A tyrosine sits on a strand of the target, a DUF7716 domain-containing protein from Pseudomonas, beside a leucine and a valine and amid many acidic side chains. The binder is a nanobody that meets this surface. All structures and outcomes here come from computer prediction, with nothing measured in the laboratory.

Target sequence: MLMSKINTKESTTIASVIEAVQSGSVNIDDLCVYAEEDVDDISLELICYLDEYPTVSGDIEVFSDFVVSNNLELVYYGQQFKDVVINVLSQKKSASLEEVLSALNYYLENDDFLEVN

Starting nanobody: QVQLQESGGGLVQTGGSLRLSCKASGRTSRLKIMAWSRQAPGKQREFVASIILKDGSTYYSGSVKGRFTVSRDNAKETVYLQMNDLKPEDSAVYYCAALKFRYSLSENSRSAYWGRGTQVTVSS

Predicted structure:
């Protein structure tokens, strides 16, 4: 069921987040994607969490208590994640999770949207 | 994943100049910002200068503005810190940092890669 609710501060997967953004069942504009380790590329199976952006006070980043307590690493800004997913769908409505994932990793590498088909 | 290697530190007299280099290796295409920080004995690490790799925009702390220049080569794998008109209070270990995300550096940041540092000593 693609309509499962994704809650902040609860484990999920990149695949589930993609599906939730595609369906509009979550709005991640004001959230970030965190993982238990720093990764260069995300995978569909990567366990992740949605939580708030860090705040900046002077030169200091302040992450939420949840992120700090669980030693989580920022792996994607929610605004960019959503922008990539929407961009892929605007090019190809039938895009697979793997095609969306490829575009997400391409964006991290290139600061640009992948051309699909 | 990313390794940073600083060089160019040393002993210099007041009023002198030094040029530090920081070479990034590994998966560098994901880096967005490179920066310099420094730490003098008994003091907290402080921001010195940064450069946004995509557009070359630079930022400086007030204590070094006008005397220090951060720059990069075309490959975005090396950044430099040109330090002119050096003063004894500039003596510190200088650290290179690289970031995958655009926000302020923090000495406790878990999202930054740090080099091992290079010593700069400015004598009277």
């Amino acid at each position: 069921m693609l309509m499962s609710k994704i809650n902040t501060k609860e484990s999920t997967t990149i695949a589930s987040v993609i599906e939730a953004v595609q369906s509009g069942s979550v709005n991640i504009d004001d959230l970030c994607v965190y993982a238990e380790e720093d990764v260069d590329d995300i995978s569909l199976e990567l366990i992740c969490y949605l939580d708030e952006y860090p705040t900046v006070s002077g030169d200091i980043e302040v992450f939420s208590d949840f992120v700090v307590s669980n030693n989580l690493e920022l792996v994607y800004y929610g605004q960019q994640f959503k922008d990539v997913v929407i961009n892929v769908l605007s090019q190809k409505k039938s895009a697979s999770l793997e095609e969306v994932l490829s575009a997400l990793n391409y964006y991290l590498e290139n600061d640009d949207f992948l051309e699909v088909n | 994943q990313v390794q940073l290697q600083e060089s160019g530190g040393g002993l210099v007299q007041t009023g002198g100049s030094l040029r530090l280099s920081c070479k990034a290796s590994g998966r560098t295409s994901r880096l967005k910002i490179m920066a310099w920080s420094r730490q003098a004995p008994g003091k907290q690490r402080e921001f010195v200068a940064s450069i946004i790799l995509k557009d070359g925009s630079t930022y400086y702390s007030g204590s070094v503005k006008g005397r220090f220049t951060v720059s990069r080569d075309n490959a975005k794998e090396t950044v430099y810190l040109q330090m002119n008109d050096l003063k004894p209070e500039d003596s510190a270990v200088y650290y290179c940092a690289a970031l995958k995300f655009r926000y302020s550096l923090s000495e406790n940041s878990r999202s930054a890669y740090w080099g091992r540092g290079t010593q700069v000593t400015v004598s009277s």

Numbering runs sequentially along each chain, without an antibody scheme. Every change is in the binder, and each design is compared with the parent sequence, the best so far.

What happens on changing serine 29 to arginine, arginine 102 to tyrosine and serine 111 to asparagine? Ser29 in CDR1 hydrogen-bonds to target Glu109; in CDR3, Arg102's backbone bonds to target Tyr77 and Ser111 makes little contact. The design ranks better and becomes the parent sequence. Arg29 forms salt bridges with target Asp41 and Glu109, Tyr102 hydrogen-bonds to Asp111, and Asn111 rests against Leu74. Added charge pairing may help, but the changes cannot be credited separately.

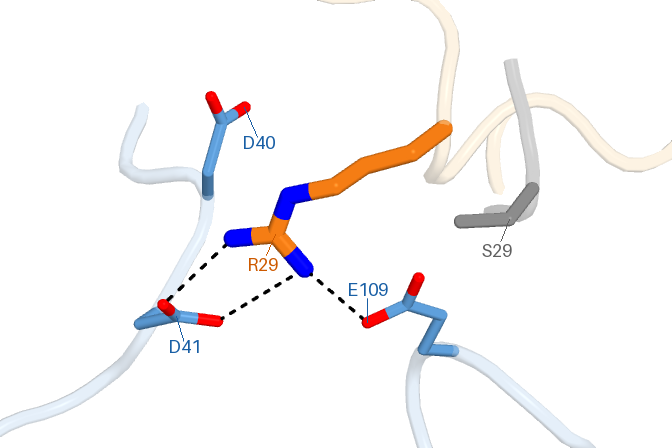
Serine 29 to arginine near target Asp40, Asp41 and Glu109, with the old side chain gray, the new orange and the target blue. Dashes in these pictures mark polar contacts in a single prediction; the text counts only contacts that most of the models share.

What about serine 57 to aspartate, tyrosine 103 to glycine and serine 109 to glycine? Ser57 in CDR2 has no lasting contact, Tyr103 lies against target Tyr77, and Ser109 hydrogen-bonds to target Glu61. Together they are predicted to be harmless, without gain, so the parent sequence stays. The new residues make little or no contact, but a backbone bond from binder Leu105 to Glu61 may offset the losses.

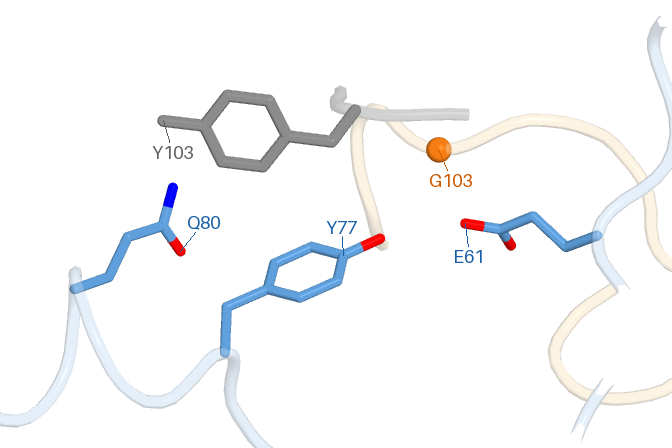
Tyrosine 103 to glycine near target Glu61, Tyr77 and Gln80.

How does asparagine 111 to tryptophan fare? The asparagine sits against target Leu74. The change is predicted to weaken binding and is dropped. The binder has no reliable placement, perhaps because the bulky ring cannot fit.

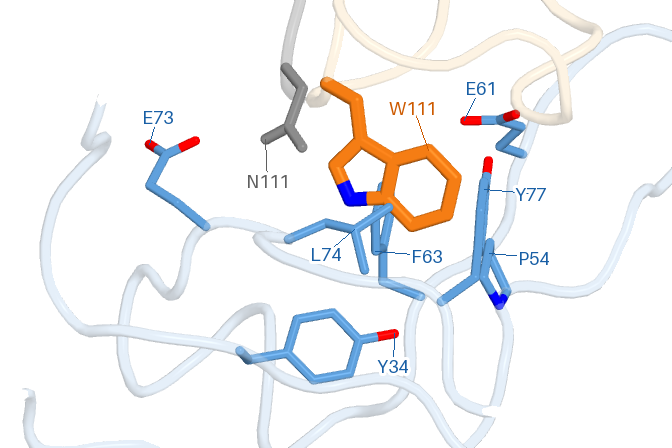
Asparagine 111 to tryptophan near target Phe63, Glu73 and Leu74.

What follows from phenylalanine 101 to histidine? This CDR3 ring covers target Leu74, Val75 and Tyr77. The design ranks worse and is set aside. Its docking is uncertain; a polar ring probably suits this hydrophobic patch poorly.

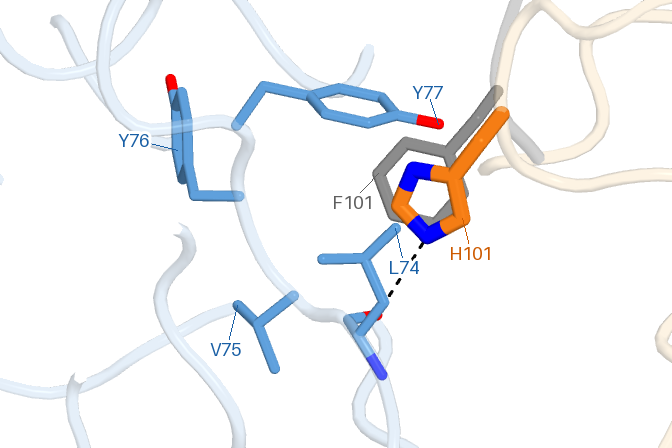
Phenylalanine 101 to histidine near target Leu74, Val75 and Tyr77.

What comes of tyrosine 103 to asparagine with serine 104 to leucine? Tyr103 touches target Tyr77, and Ser104 touches target Glu61. The modelled interface improves, and both are kept. Asn103 hydrogen-bonds to Glu61, while Leu104 reaches target Val56. Either could contribute, the leucine plausibly by burying nonpolar surface.

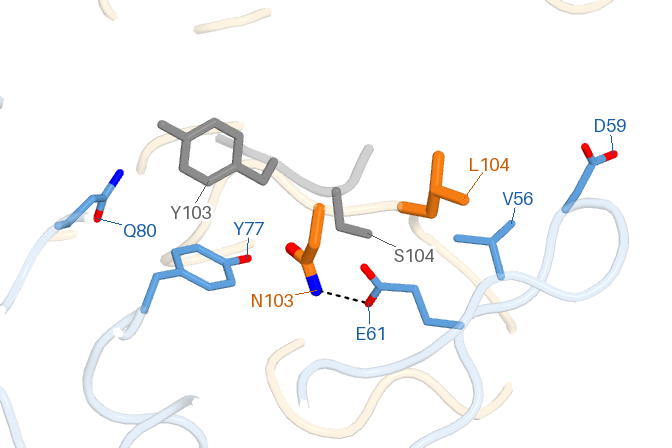
Tyrosine 103 to asparagine and serine 104 to leucine near target Val56, Glu61 and Tyr77.

What does leucine 104 to glycine do? The leucine leans on target Val56. Binding is predicted to weaken, so leucine stays. Glycine only grazes target Glu61, suggesting that the lost hydrophobic contact matters.

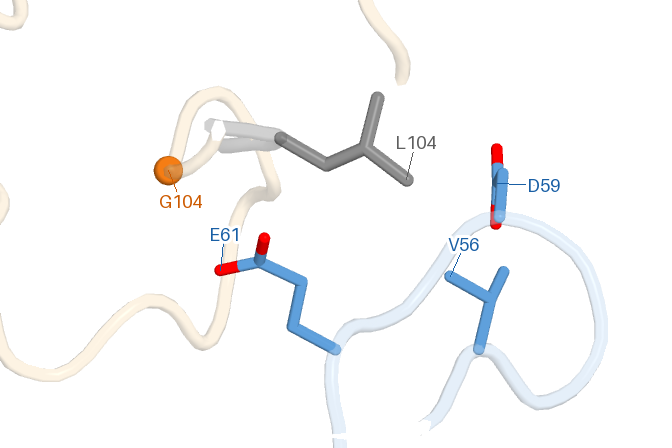
Leucine 104 to glycine near target Val56, Asp59 and Glu61.

And phenylalanine 101 to leucine? The ring still covers target Leu74, Val75 and Tyr77. This is predicted to be helpful and is carried forward. Leucine keeps Leu74 and Tyr77, while binder Lys100 gains a salt bridge to target Glu73 and binder Leu104 reaches Ile60. A smaller side chain that remains hydrophobic may let the loop settle better.

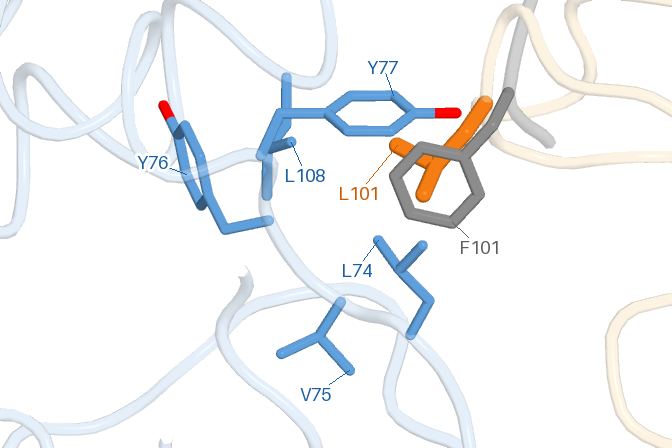
Phenylalanine 101 to leucine near target Leu74, Val75 and Tyr77.

Where does leucine 104 to asparagine lead? Leu104 now contacts target Val56, Ile60 and Glu61. The design ranks far worse and is discarded. No dependable complex emerges. Asparagine is close to leucine in size, so the position appears to need nonpolar character.

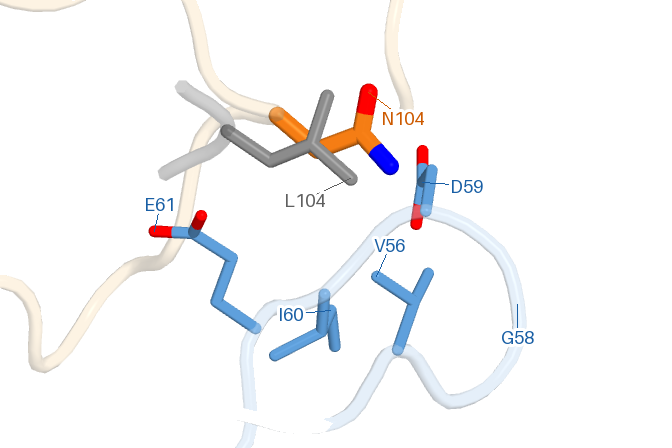
Leucine 104 to asparagine near target Val56, Ile60 and Glu61.

What is the effect of asparagine 103 to glycine? Asn103 hydrogen-bonds to target Glu61. The change is predicted to strengthen binding and joins the parent sequence. Glycine hardly contacts the target, but the backbone of binder Tyr102 gains a bond to Tyr77. Flexibility may be worth more here than a side chain, although the earlier design containing this glycine, among other changes, showed no gain.

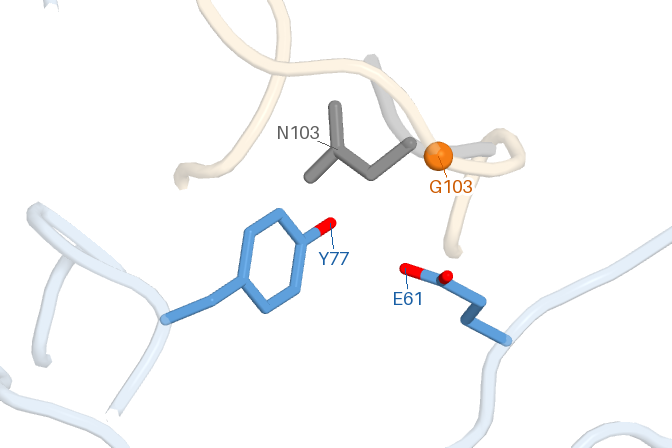
Asparagine 103 to glycine near target Glu61 and Tyr77.

What happens with arginine 30 to aspartate? This CDR1 arginine bonds to the backbone of target Asp40 and lies along Leu108 and Glu109. The modelled interface deteriorates sharply, and arginine stays. The binder docks differently, with Asp30 bonding to target Gln80. Repulsion from the original acidic surroundings is a likely cause.

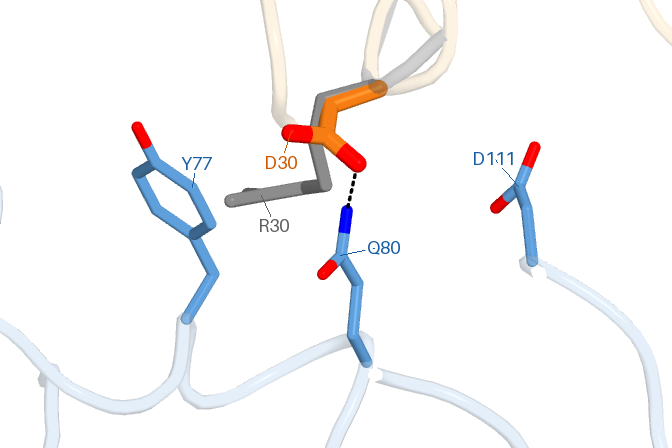
Arginine 30 to aspartate, with the old binder laid onto the new pose, near target Tyr77, Gln80 and Asp111.

How about lysine 100 to arginine? The CDR3 lysine pairs with target Asp38 and Glu73 and bonds to the Val39 backbone. The design ranks better and is adopted. Arginine keeps those salt bridges and adds target Asp40, while binder Arg27 replaces Tyr113 at Asp38. The broad guanidinium group probably spans the clustered carboxylates better.

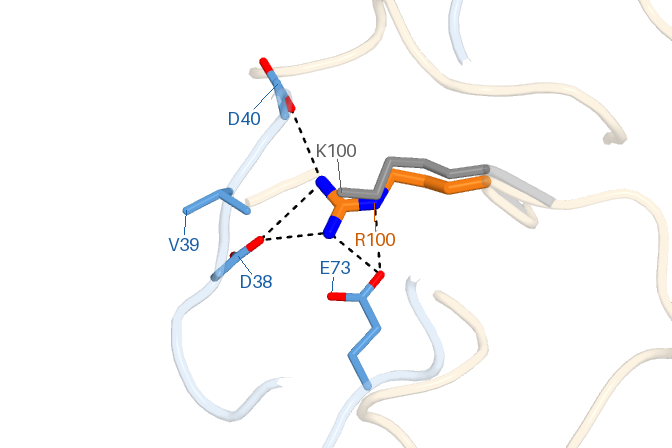
Lysine 100 to arginine near target Asp38, Asp40 and Glu73.

What results from leucine 101 to phenylalanine with asparagine 108 to aspartate? Leu101 contacts target Leu74, Val75 and Tyr77, while Asn108 skims Phe63, Val68 and Leu72. The pair is predicted to be very harmful and is dropped. Phe101 covers the same patch, Asp108 finds no stable partner, and binder Arg100 loses target Asp40. Both the larger ring and the added negative charge could be responsible.

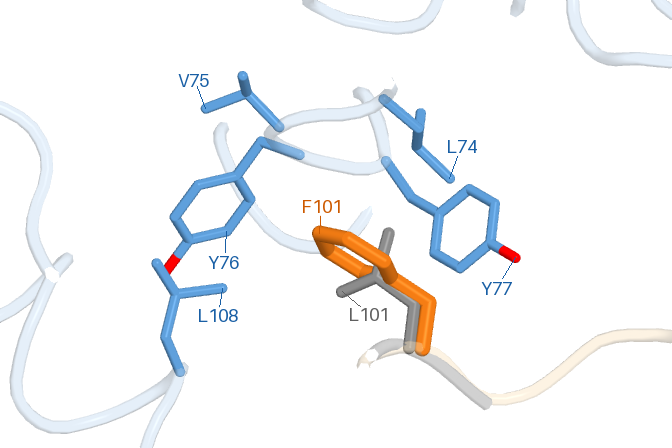
Leucine 101 to phenylalanine near target Leu74, Val75 and Tyr77.

What does lysine 32 to tyrosine bring? This CDR1 lysine pairs with target Asp111 and bonds to the backbone of Leu108 and Glu109. Predicted binding weakens greatly, so lysine remains. The binder's position becomes uncertain, probably because a neutral ring cannot replace the charged amine.

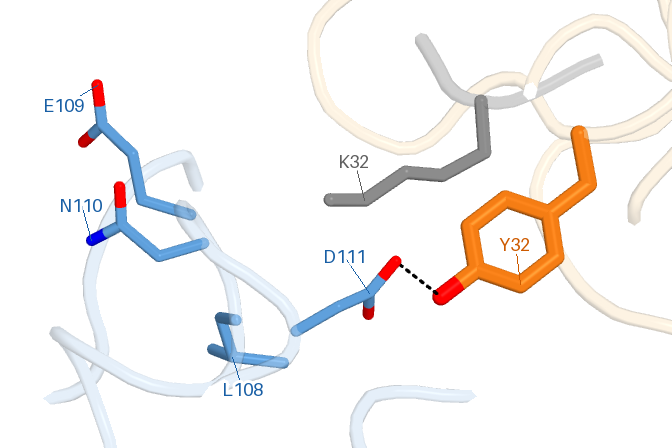
Lysine 32 to tyrosine near target Leu108, Glu109 and Asp111.

How does serine 106 to tryptophan turn out? Ser106 in CDR3 bonds to the backbone of target Glu61 and touches Phe63. The design ranks much worse and is not kept. Tryptophan merely brushes Glu61, and salt bridges from binder Arg27 to target Asp38 and binder Arg100 to Glu73 disappear. Its bulk may displace the loop.

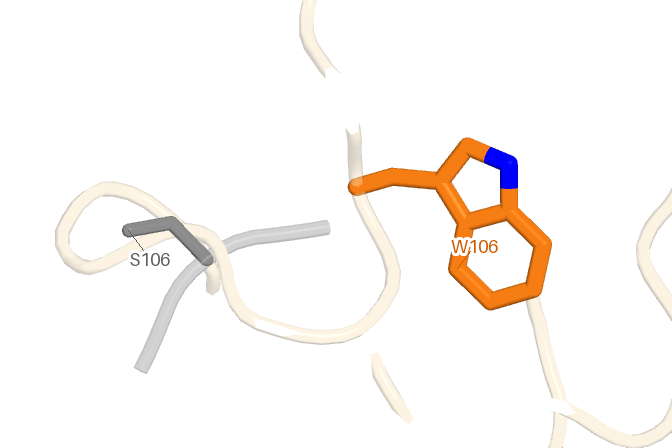
Serine 106 to tryptophan, with the old binder laid onto the new pose and no target residue close enough to draw.

What about leucine 101 to glycine with arginine 110 to phenylalanine? Leu101 covers the patch around target Tyr77; Arg110 in CDR3 pairs with target Glu73 and bonds to the backbone of Glu36 and Asn71. The modelled interface deteriorates severely, and neither is retained. No trustworthy arrangement is found, which could reflect lost hydrophobic contact, lost charge or both.

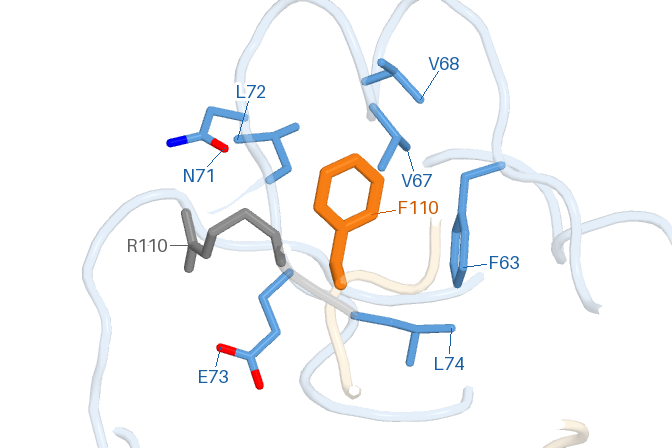
Arginine 110 to phenylalanine, with the variant laid onto the earlier design's pose, near target Asn71, Leu72 and Glu73.

What comes of arginine 30 to histidine? The arginine bonds to the backbone of target Asp40 and touches Leu108. This is predicted to be strongly harmful and is rejected. The complex is poorly defined. Like aspartate, the mostly neutral histidine lacks arginine's reach and positive charge, which may explain both results.

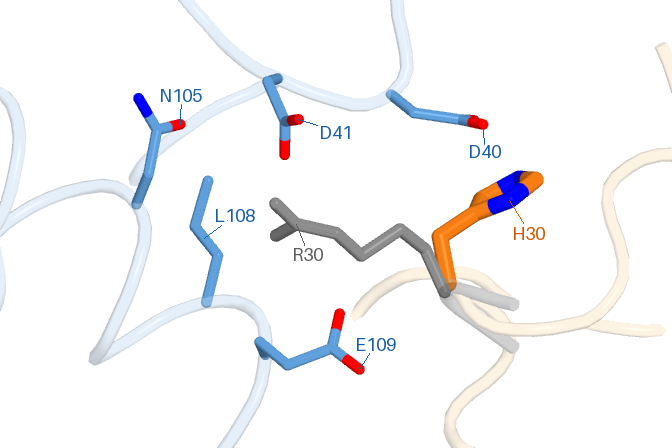
Arginine 30 to histidine, with the variant laid onto the earlier design's pose, near target Asp40, Leu108 and Glu109.

What follows from lysine 54 to proline? This CDR2 lysine pairs with target Asp111 and bonds to the Asn110 backbone. The design ranks far worse, leaving the parent sequence unchanged. Docking is again unreliable; proline removes the charge and may also distort the loop.

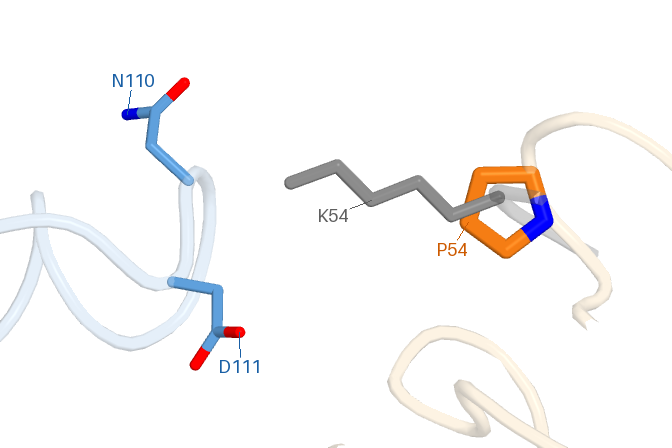
Lysine 54 to proline near target Asn110 and Asp111.

The best design is the one formed by lysine 100 to arginine. It also carries Arg29, Leu101, Tyr102, Gly103, Leu104 and Asn111, ranks far better than the start, and has a confidently predicted interface.

Final nanobody: QVQLQESGGGLVQTGGSLRLSCKASGRTRRLKIMAWSRQAPGKQREFVASIILKDGSTYYSGSVKGRFTVSRDNAKETVYLQMNDLKPEDSAVYYCAALRLYGLLSENSRNAYWGRGTQVTVSS

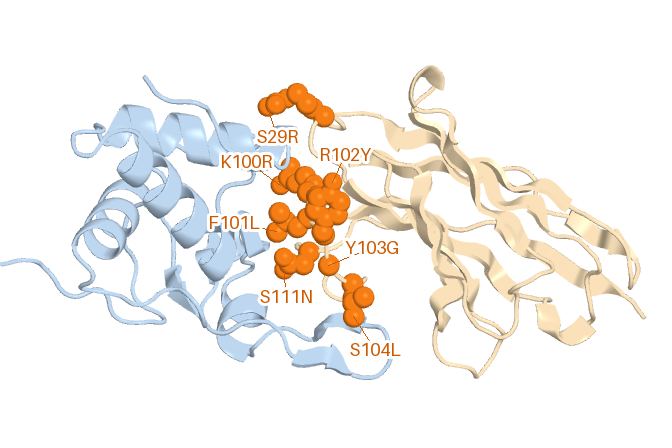
The whole final complex, with the target pale blue, the binder pale orange and side chains that differ from the start as orange spheres.

The predictions favor long, positive side chains facing this target's acidic residues: binder Arg30 at target Asp40, Lys32 and Lys54 at Asp111, and Arg100 among Asp38, Asp40 and Glu73. Binder Arg27, Arg29 and Arg110 add salt bridges, though none is tested alone. Leucine is preferred at binder position 101, against target Leu74, Val75 and Tyr77, and at 104, against Val56 and Ile60, with a flexible glycine at 103. The predictions argue against removing the positive charges, putting polar residues at 101 or 104, shrinking 104 to glycine, or placing tryptophan at 106 or 111.